User: The target is a SnoaL-like domain-containing protein from leotiomyceta.

Target sequence: MSGLDLATSQTEWPTTPVPDAVKKFIDEFFIVMDNNTPDAGERLAADFFTPTASFTITGGTYVGTEEIKISRIAAWKVVTSRAHRYLKVYTCKEDASDLLTIGLADMGLINGKTLQGNFISRIVFEDVNAPYGELRMKLFQAWGDSGPLIRALQEGQ

Starting minibinder: MMTPKEKLIKKMIKLMDEASALLKEALDSDDDEDQPELAEKIQKIEVELIRAARRLPKSDKDQ

Predicted complex (target, then binder):
């Protein structure tokens, strides 16, 4: 794995200052999200989210530690590989506490096909100025058009 | 005065909040008859979000 594959390695950041700890947090978050490991859900809940956080991805919303722990079980049923990249980050706040992002996801599917799709996400931090290791999201949402994924899965039929 | 970019970002955030509420309603509902209507509403919001994202400026320094 090259260091140039990190989710924010080529991100265009807003003029509003974004702390380096936030950028590192996002890179580590997508390392956990993009790798199918047995401990992924536990790491998400413990290291990235507050105890009452809301985590919304395709197909579901997971609220709180226990739901977030089990959120990755379904994530790998039809998708065999993921690589998320943030292209551009926006905010209307004076700090980086509430970010709107535009990104690309590269996915490999169980039927051998691949696809690339745009996604939009929102990140809300509990305390954006917390030291690295203490940063936590109160909210993460990712939204994208599921049509291309559904069609790619069906084409093997 | 809010810039066009700021207006669009805030619109997208409001759409995301609406979609999240609809998704929670769908996940909490025991009534299967509501599911197609809720899914359609969420999908329309996802399309609006993608359209809005395409209209966002590529650089914060375009002002």
């Amino acid at each position: 794995m090259s260091g140039l594959d990190l989710a924010t390695s080529q991100t265009e950041w807003p003029t509003t200052p974004v702390p380096d700890a936030v950028k590192k947090f996002i890179d580590e978050f997508f390392i956990v999200m993009d790798n199918n490991t047995p401990d992924a859900g536990e790491r998400l809940a413990a290291d990235f989210f507050t105890p009452t956080a809301s985590f919304t991805i395709t197909g579901g919303t997971y609220v709180g530690t226990e739901e977030i722990k089990i959120s990755r079980i379904a994530a790998w049923k039809v998708v065999t590989s993921r690589a998320h990249r943030y292209l551009k980050v926006y905010t209307c706040k004076e700090d980086a506490s509430d970010l709107l992002t535009i990104g690309l996801a590269d996915m490999g599917l169980i039927n051998g096909k691949t696809l690339q799709g745009n996604f939009i996400s929102r990140i809300v931090f509990e305390d954006v100025n917390a030291p690295y290791g203490e940063l936590r999201m109160k909210l993460f949402q990712a939204w994208g058009d599921s049509g291309p994924l559904i069609r790619a899965l069906q084409e093997g039929q | 005065m809010m810039t066009p970019k700021e207006k669009l970002i805030k619109k997208m955030i409001k759409l995301m909040d609406e979609a999240s509420a609809l998704l929670k309603e769908a996940l909490d509902s025991d009534d299967d008859e509501d599911q197609p209507e809720l899914a359609e509403k969420i999908q329309k919001i996802e399309v609006e979000l993608i359209r809005a994202a395409r209209r966002l400026p590529k650089s914060d320094k375009d002002q």

All structures and outcomes here come from computation, not from laboratory measurement.

The first design is M12Y/A53K. The binder's M12 rests on target L100 and I120, and its A53 on target I102 and I120. What happens?

Model: It is predicted to bind worse than the starting design, which remains the baseline. No reliable bound structure emerges. A bulky ring or a charged lysine could fit poorly against this hydrophobic patch, but the two effects cannot be separated.

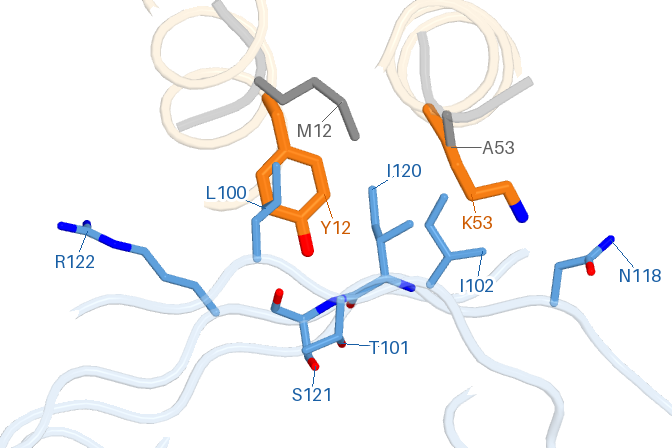
M12Y/A53K near target L100, I102 and I120, with old side chains gray, new ones orange and target residues blue. Here and below, any dashes link polar atoms that lie close in one sampled model; the text counts only contacts that most of the models share.

User: What about I50F? In the binder's second helix, I50 only grazes target I120, G144 and D145.

Model: This design is predicted to bind much better, and it becomes the baseline. F50 lies against target N118, F119, I120, W143 and G144, so the ring probably fills space that isoleucine leaves open. The binder's first helix gains too: M16 and D17 reach target Q141, and S20 meets target T56.

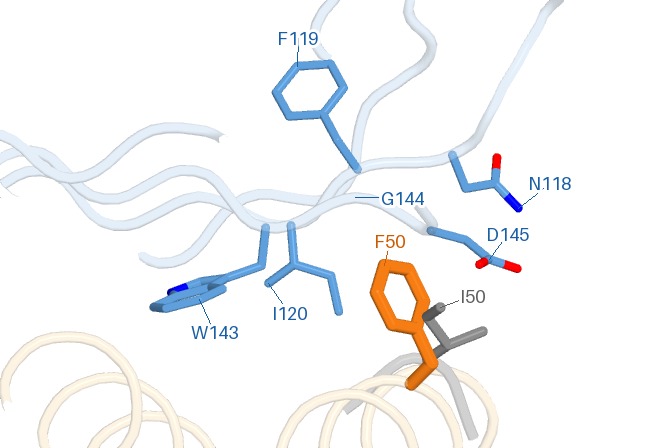
I50F with target N118, F119, I120, W143, G144 and D145.

User: Further along the second helix, L56 sits against target Y90 and I102. How does L56Y fare?

Model: Much worse binding is predicted, and the complex can no longer be modelled with confidence. Leucine may suit this spot in a way that a longer, rigid ring with a polar tip does not. The baseline keeps L56.

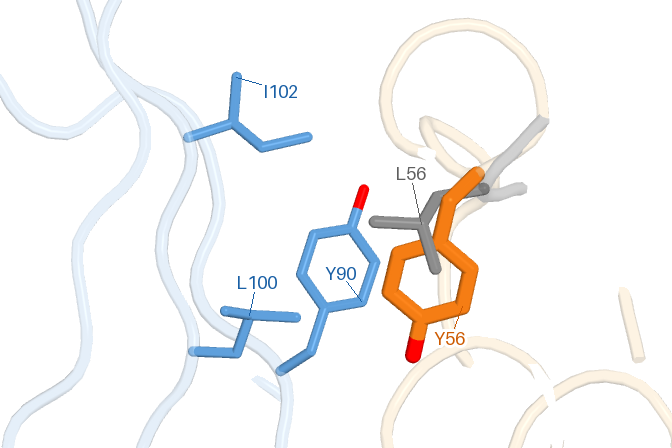
L56Y beside target Y90, L100 and I102.

User: Next is M16Q/K58N. The binder's M16 touches target L100, I120, S121, R122, Q141 and W143, while its K58 just brushes target E12 and K88.

Model: The pair is predicted to bind far worse, with no dependable placement on the target, and is dropped. Putting a polar amide at the well-packed position 16 is the likelier cause, although K58N may contribute.

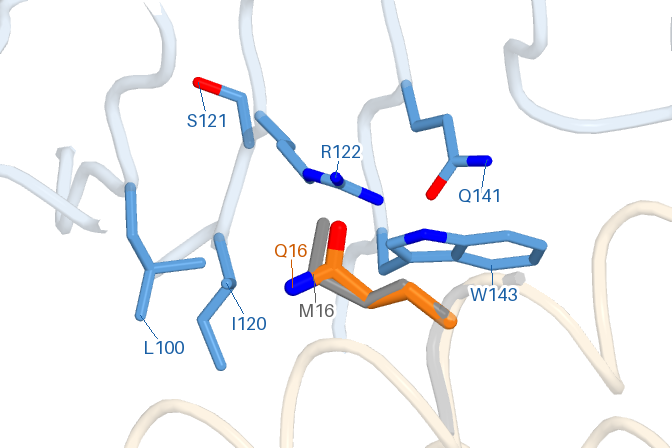
M16Q among target L100, I120, S121, R122, Q141 and W143.

User: And E46Q/L56V? The binder's E46 leans on target W143, and L56 is the leucine against target Y90 and I102.

Model: This design is also predicted to bind much worse than the baseline, and its position on the target is uncertain. Valine is shorter than leucine and less favorable in a helix, which could matter, but the glutamine cannot be cleared of blame.

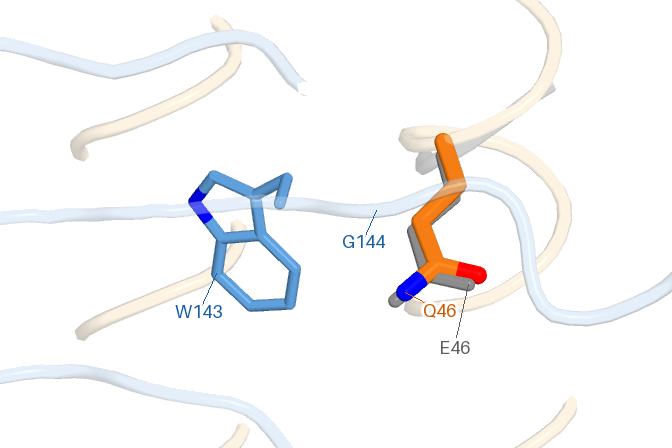
E46Q next to target W143 and G144.

User: The binder's P57 makes a backbone hydrogen bond to target Y90. What does P57H do?

Model: It is predicted to bind about as well as the baseline, so proline stays. H57 hardly touches Y90, but the binder's K5 now packs there, and its D60 hydrogen bonds to Y90 and meets target K88. Binder L56 loses target I102. The gains and losses may simply cancel.

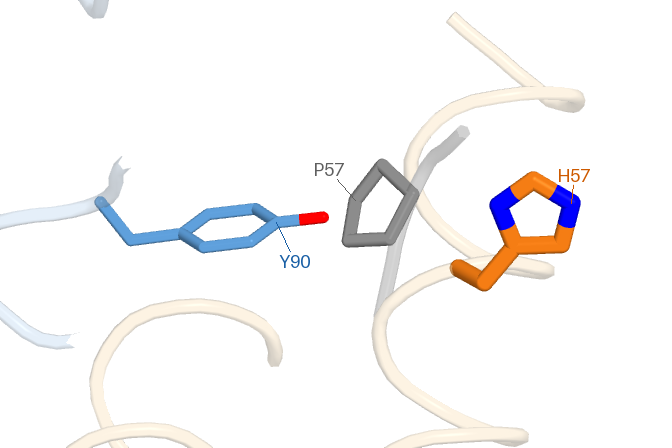
P57H near target Y90, with the old binder superimposed on the new pose.

User: In the binder's first helix, L23 contacts target G60 and W143. What about L23F?

Model: The change is predicted to make the binder bind worse, and it is not kept. F23 retains both partners and adds target G59, so the contacts do not explain the decline. Touching more of the target does not guarantee a better fit.

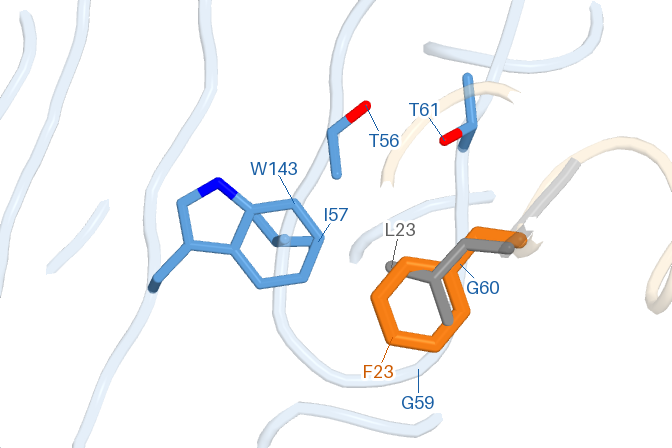
L23F with target T56, I57, G59, G60, T61 and W143.

User: How about M16W/P57L? These replace the binder's methionine lying among target I120, R122 and W143, and its proline whose backbone bonds to target Y90.

Model: The design is predicted to bind far worse and yields no trustworthy complex, so the baseline stands. Tryptophan may be too large for a site that fits a slim, flexible methionine. This pair says little about L57 alone.

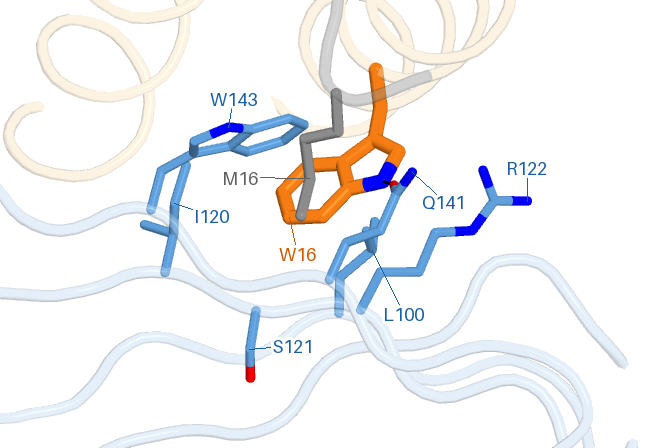
M16W among target L100, I120, S121, R122, Q141 and W143.

User: The binder's S20 packs against target T56 and hydrogen bonds to both T56 and T61. What comes of S20T?

Model: It is predicted to bind better, making I50F/S20T the baseline. T20 still rests on T56, but its hydrogen bond goes to target Q141. Binder L23 gains target G59 and binder D60 bonds to the backbone of target T15, while binder M16 loses target L100 and binder K24 loses a salt bridge with target E67. Threonine's extra methyl may seat the helix more snugly while preserving a hydroxyl for bonding.

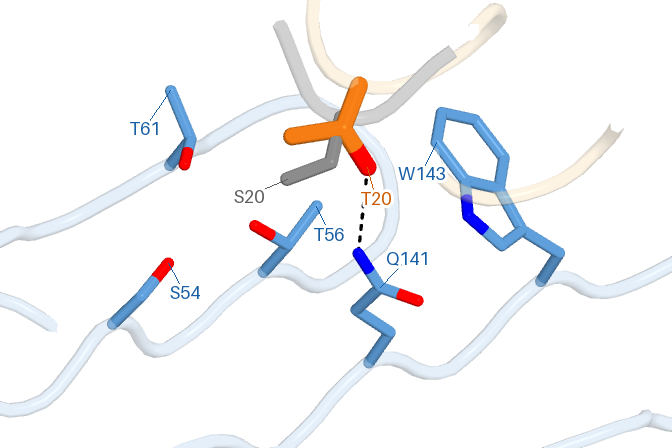
S20T with target S54, T56, T61, Q141 and W143.

User: Now K24R/E46D. The binder's K24 lies on target T61, and its E46 on target W143.

Model: Together they are predicted to bind worse, and neither is kept. R24 looks well placed, bonding to the backbone of target T61, packing on T61 and V63, and forming a salt bridge with E67. D46, however, gives up W143 and sits near the target's negatively charged D145. That repulsion may outweigh the arginine's gains, though neither change appears alone.

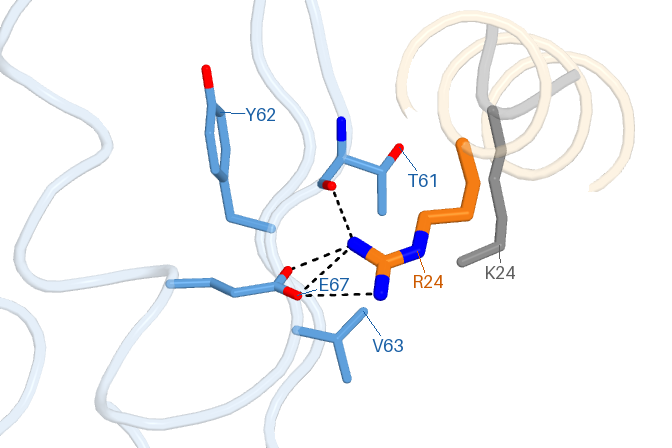
K24R beside target T61, Y62, V63 and E67.

User: What about M12A on its own? That binder methionine covers target L100 and I120.

Model: The design is predicted to bind much worse and is set aside. A12 makes no consistent contact with the target, and the binder settles in a different pose. Methionine probably helps anchor the first helix with a nonpolar reach that alanine lacks.

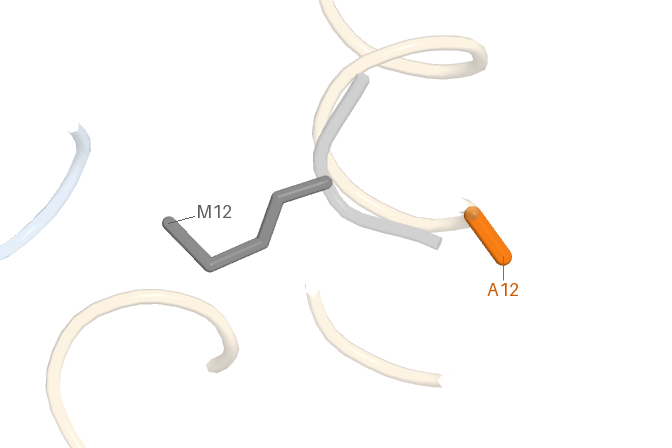
M12A, with the old binder superimposed on the new pose and no target residue near enough to draw.

User: The binder's D17 forms a salt bridge with target R122 and a hydrogen bond with target Q141. How does D17E compare?

Model: Despite keeping the charge, it is predicted to bind far worse, so D17 stays. E17 holds the salt bridge but loses Q141. Contacts shift along the helix too, with binder E6 and K10 leaving target C92 and binder I13 arriving there. Aspartate's shorter length seems to let it serve both partners at once.

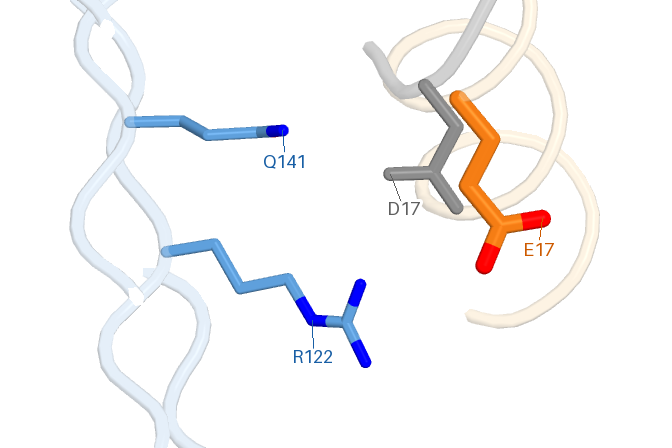
D17E with target R122 and Q141.

User: Near the binder's C-terminus, D60 touches target T15 and hydrogen bonds to its backbone. What does D60L do?

Model: Here the binder is predicted to bind much worse than the baseline. L60 moves to target E12, packing against it and making a backbone hydrogen bond, while binder L56 loses target I102. Leucine's side chain cannot accept hydrogen bonds, so this end of the binder probably loses a polar tether.

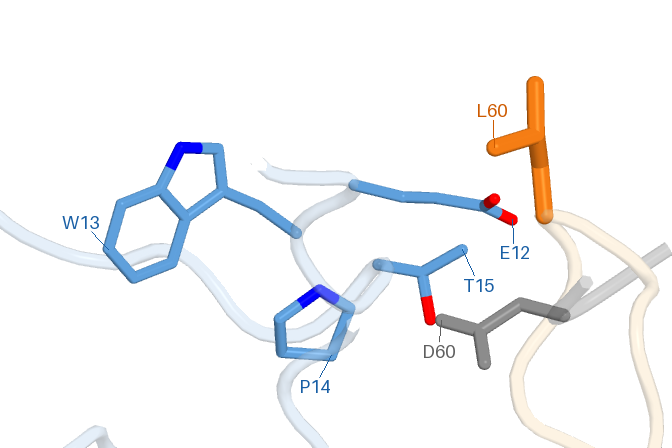
D60L near target E12, W13, P14 and T15.

User: At the binder's other end, E6 rests against target C92. What about E6P?

Model: It is predicted to bind worse, and the baseline is unchanged. P6 is barely in contact with C92. Proline has less reach than glutamate and may also disturb the beginning of the helix.

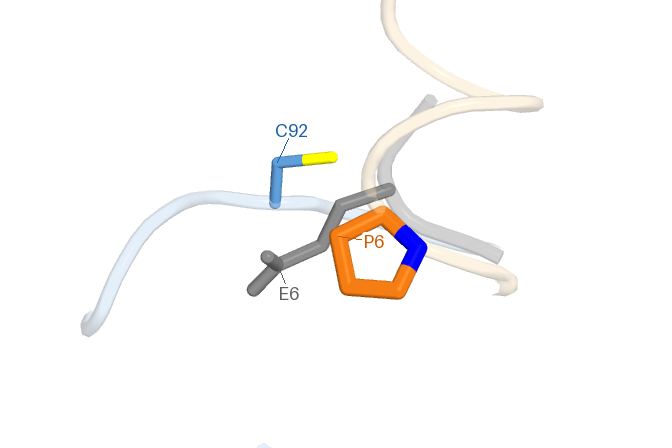
E6P beside target C92.

User: In this baseline, the binder's M16 contacts target I120, S121, R122, Q141 and W143. How does M16N fare?

Model: Far worse binding is predicted, with no credible docked arrangement, so methionine stays. This time the change stands alone. Along with the designs containing glutamine and tryptophan, it suggests that the site needs a nonpolar, flexible side chain of about methionine's size.

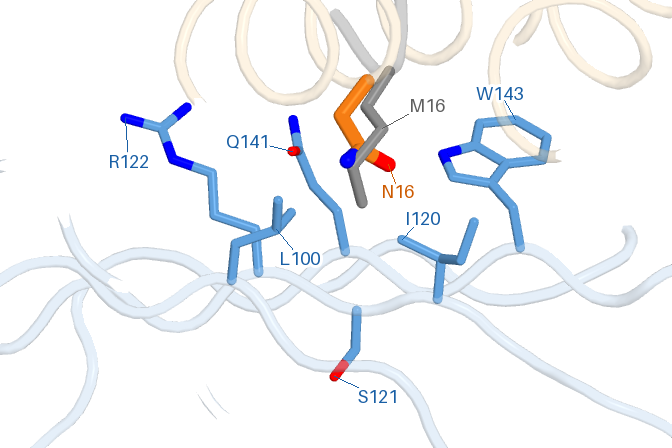
M16N among target L100, I120, S121, R122, Q141 and W143.

User: Next is F50S/P57G. The binder's F50 spans target N118 to I120 and W143 to D145, and its P57 has the backbone bond to target Y90.

Model: This design is predicted to bind worse and is not carried forward. S50 only skims target I120, and G57 scarcely meets Y90. Binder L49 loses I120, and binder E46 comes close to the like charge of target D145. Losing the ring is the likely cost, though glycine may also loosen the helix.

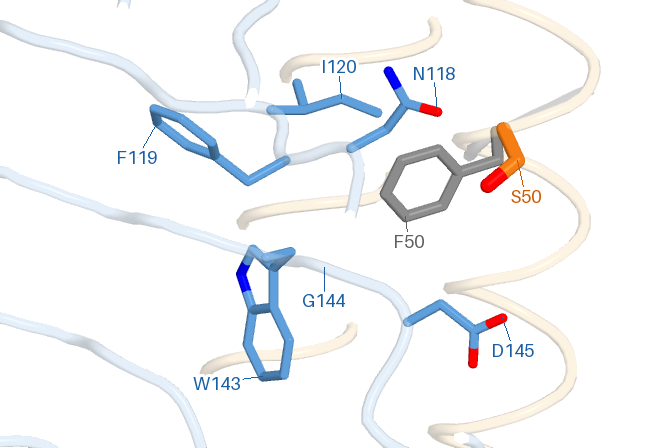
F50S with target N118, F119, I120, W143, G144 and D145.

User: And F50T/P57Y, replacing the same broadly packed phenylalanine and Y90-bonded proline in the binder?

Model: It too is predicted to bind worse than the baseline. Y57 finds target K88, but T50 makes only glancing contact with target I120, G144 and D145. Like isoleucine and serine, threonine seems too small to cover this surface, although the tyrosine's share in the outcome is unknown.

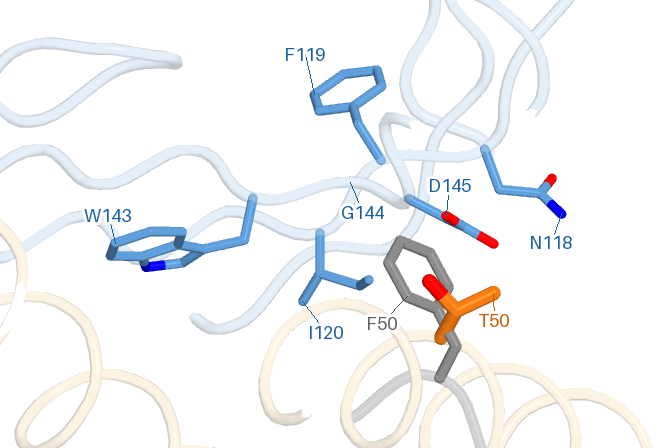
F50T with target N118, F119, I120, W143, G144 and D145.

User: What about E46K/P57L? The binder's E46 lies on target W143, and its P57 bonds through the backbone to target Y90.

Model: The pair is predicted to bind better and becomes the baseline. K46 keeps W143 and adds hydrogen bonds to target S146 and the backbone of G144. A positive charge plausibly also suits the neighborhood of target D145. L57 packs against target K88 and I102, while binder A53 gains I102 and binder L56 loses it. Binder D60 trades target T15 for K88 and a hydrogen bond to Y90. Either change, or both, could account for the improvement.

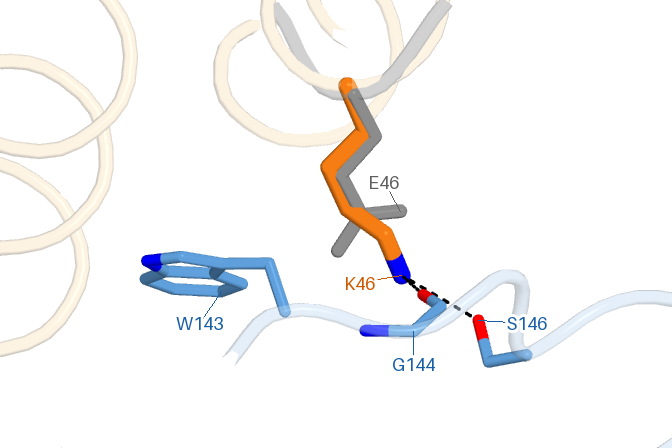
E46K with target W143, G144 and S146.

User: Which design is best overall?

Model: The one carrying S20T/E46K/I50F/P57L. It is predicted to bind much better than the starting design, and its interface is modelled with confidence.

Final sequence: MMTPKEKLIKKMIKLMDEATALLKEALDSDDDEDQPELAEKIQKIKVELFRAARRLLKSDKDQ

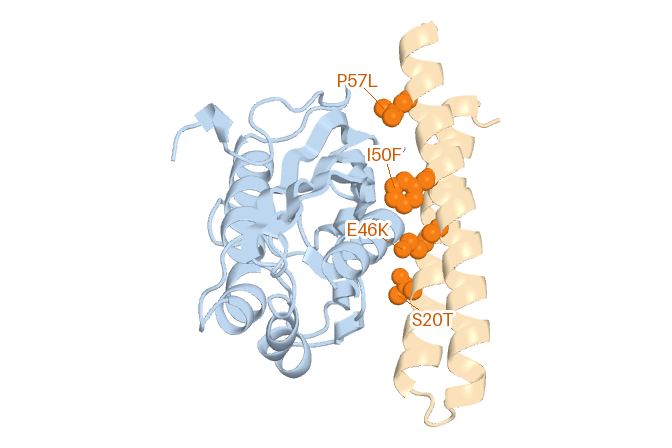
The whole final complex, with the target pale blue, the binder pale orange and side chains that differ from the start shown as orange spheres.

User: So what does this target want from a binder?

Model: The predictions favor two helices laying well-fitted nonpolar side chains across the target's strands, especially on Y90, L100, I102, I120 and W143. On the binder, that means methionines at 12 and 16, leucines at 23 and 56, and phenylalanine at 50, the clearest single gain.

Around that core, they favor precisely placed polar groups: binder D17 for target R122 and Q141, binder T20 for target T56 and Q141, and binder D60 for target K88 and Y90. Lysine at binder position 46, near target G144 to S146, and leucine at 57, against target K88 and I102, are favored as a pair.

The predictions argue against shrinking binder positions 12 or 50, making 16 polar, and placing rings at 23 or 56. They also disfavor proline at 6, leucine at 60 and even the slightly longer glutamate at 17. Less certainly, because these changes come with others, a binder should avoid a bulky ring at 16 and an acidic side chain close to target D145.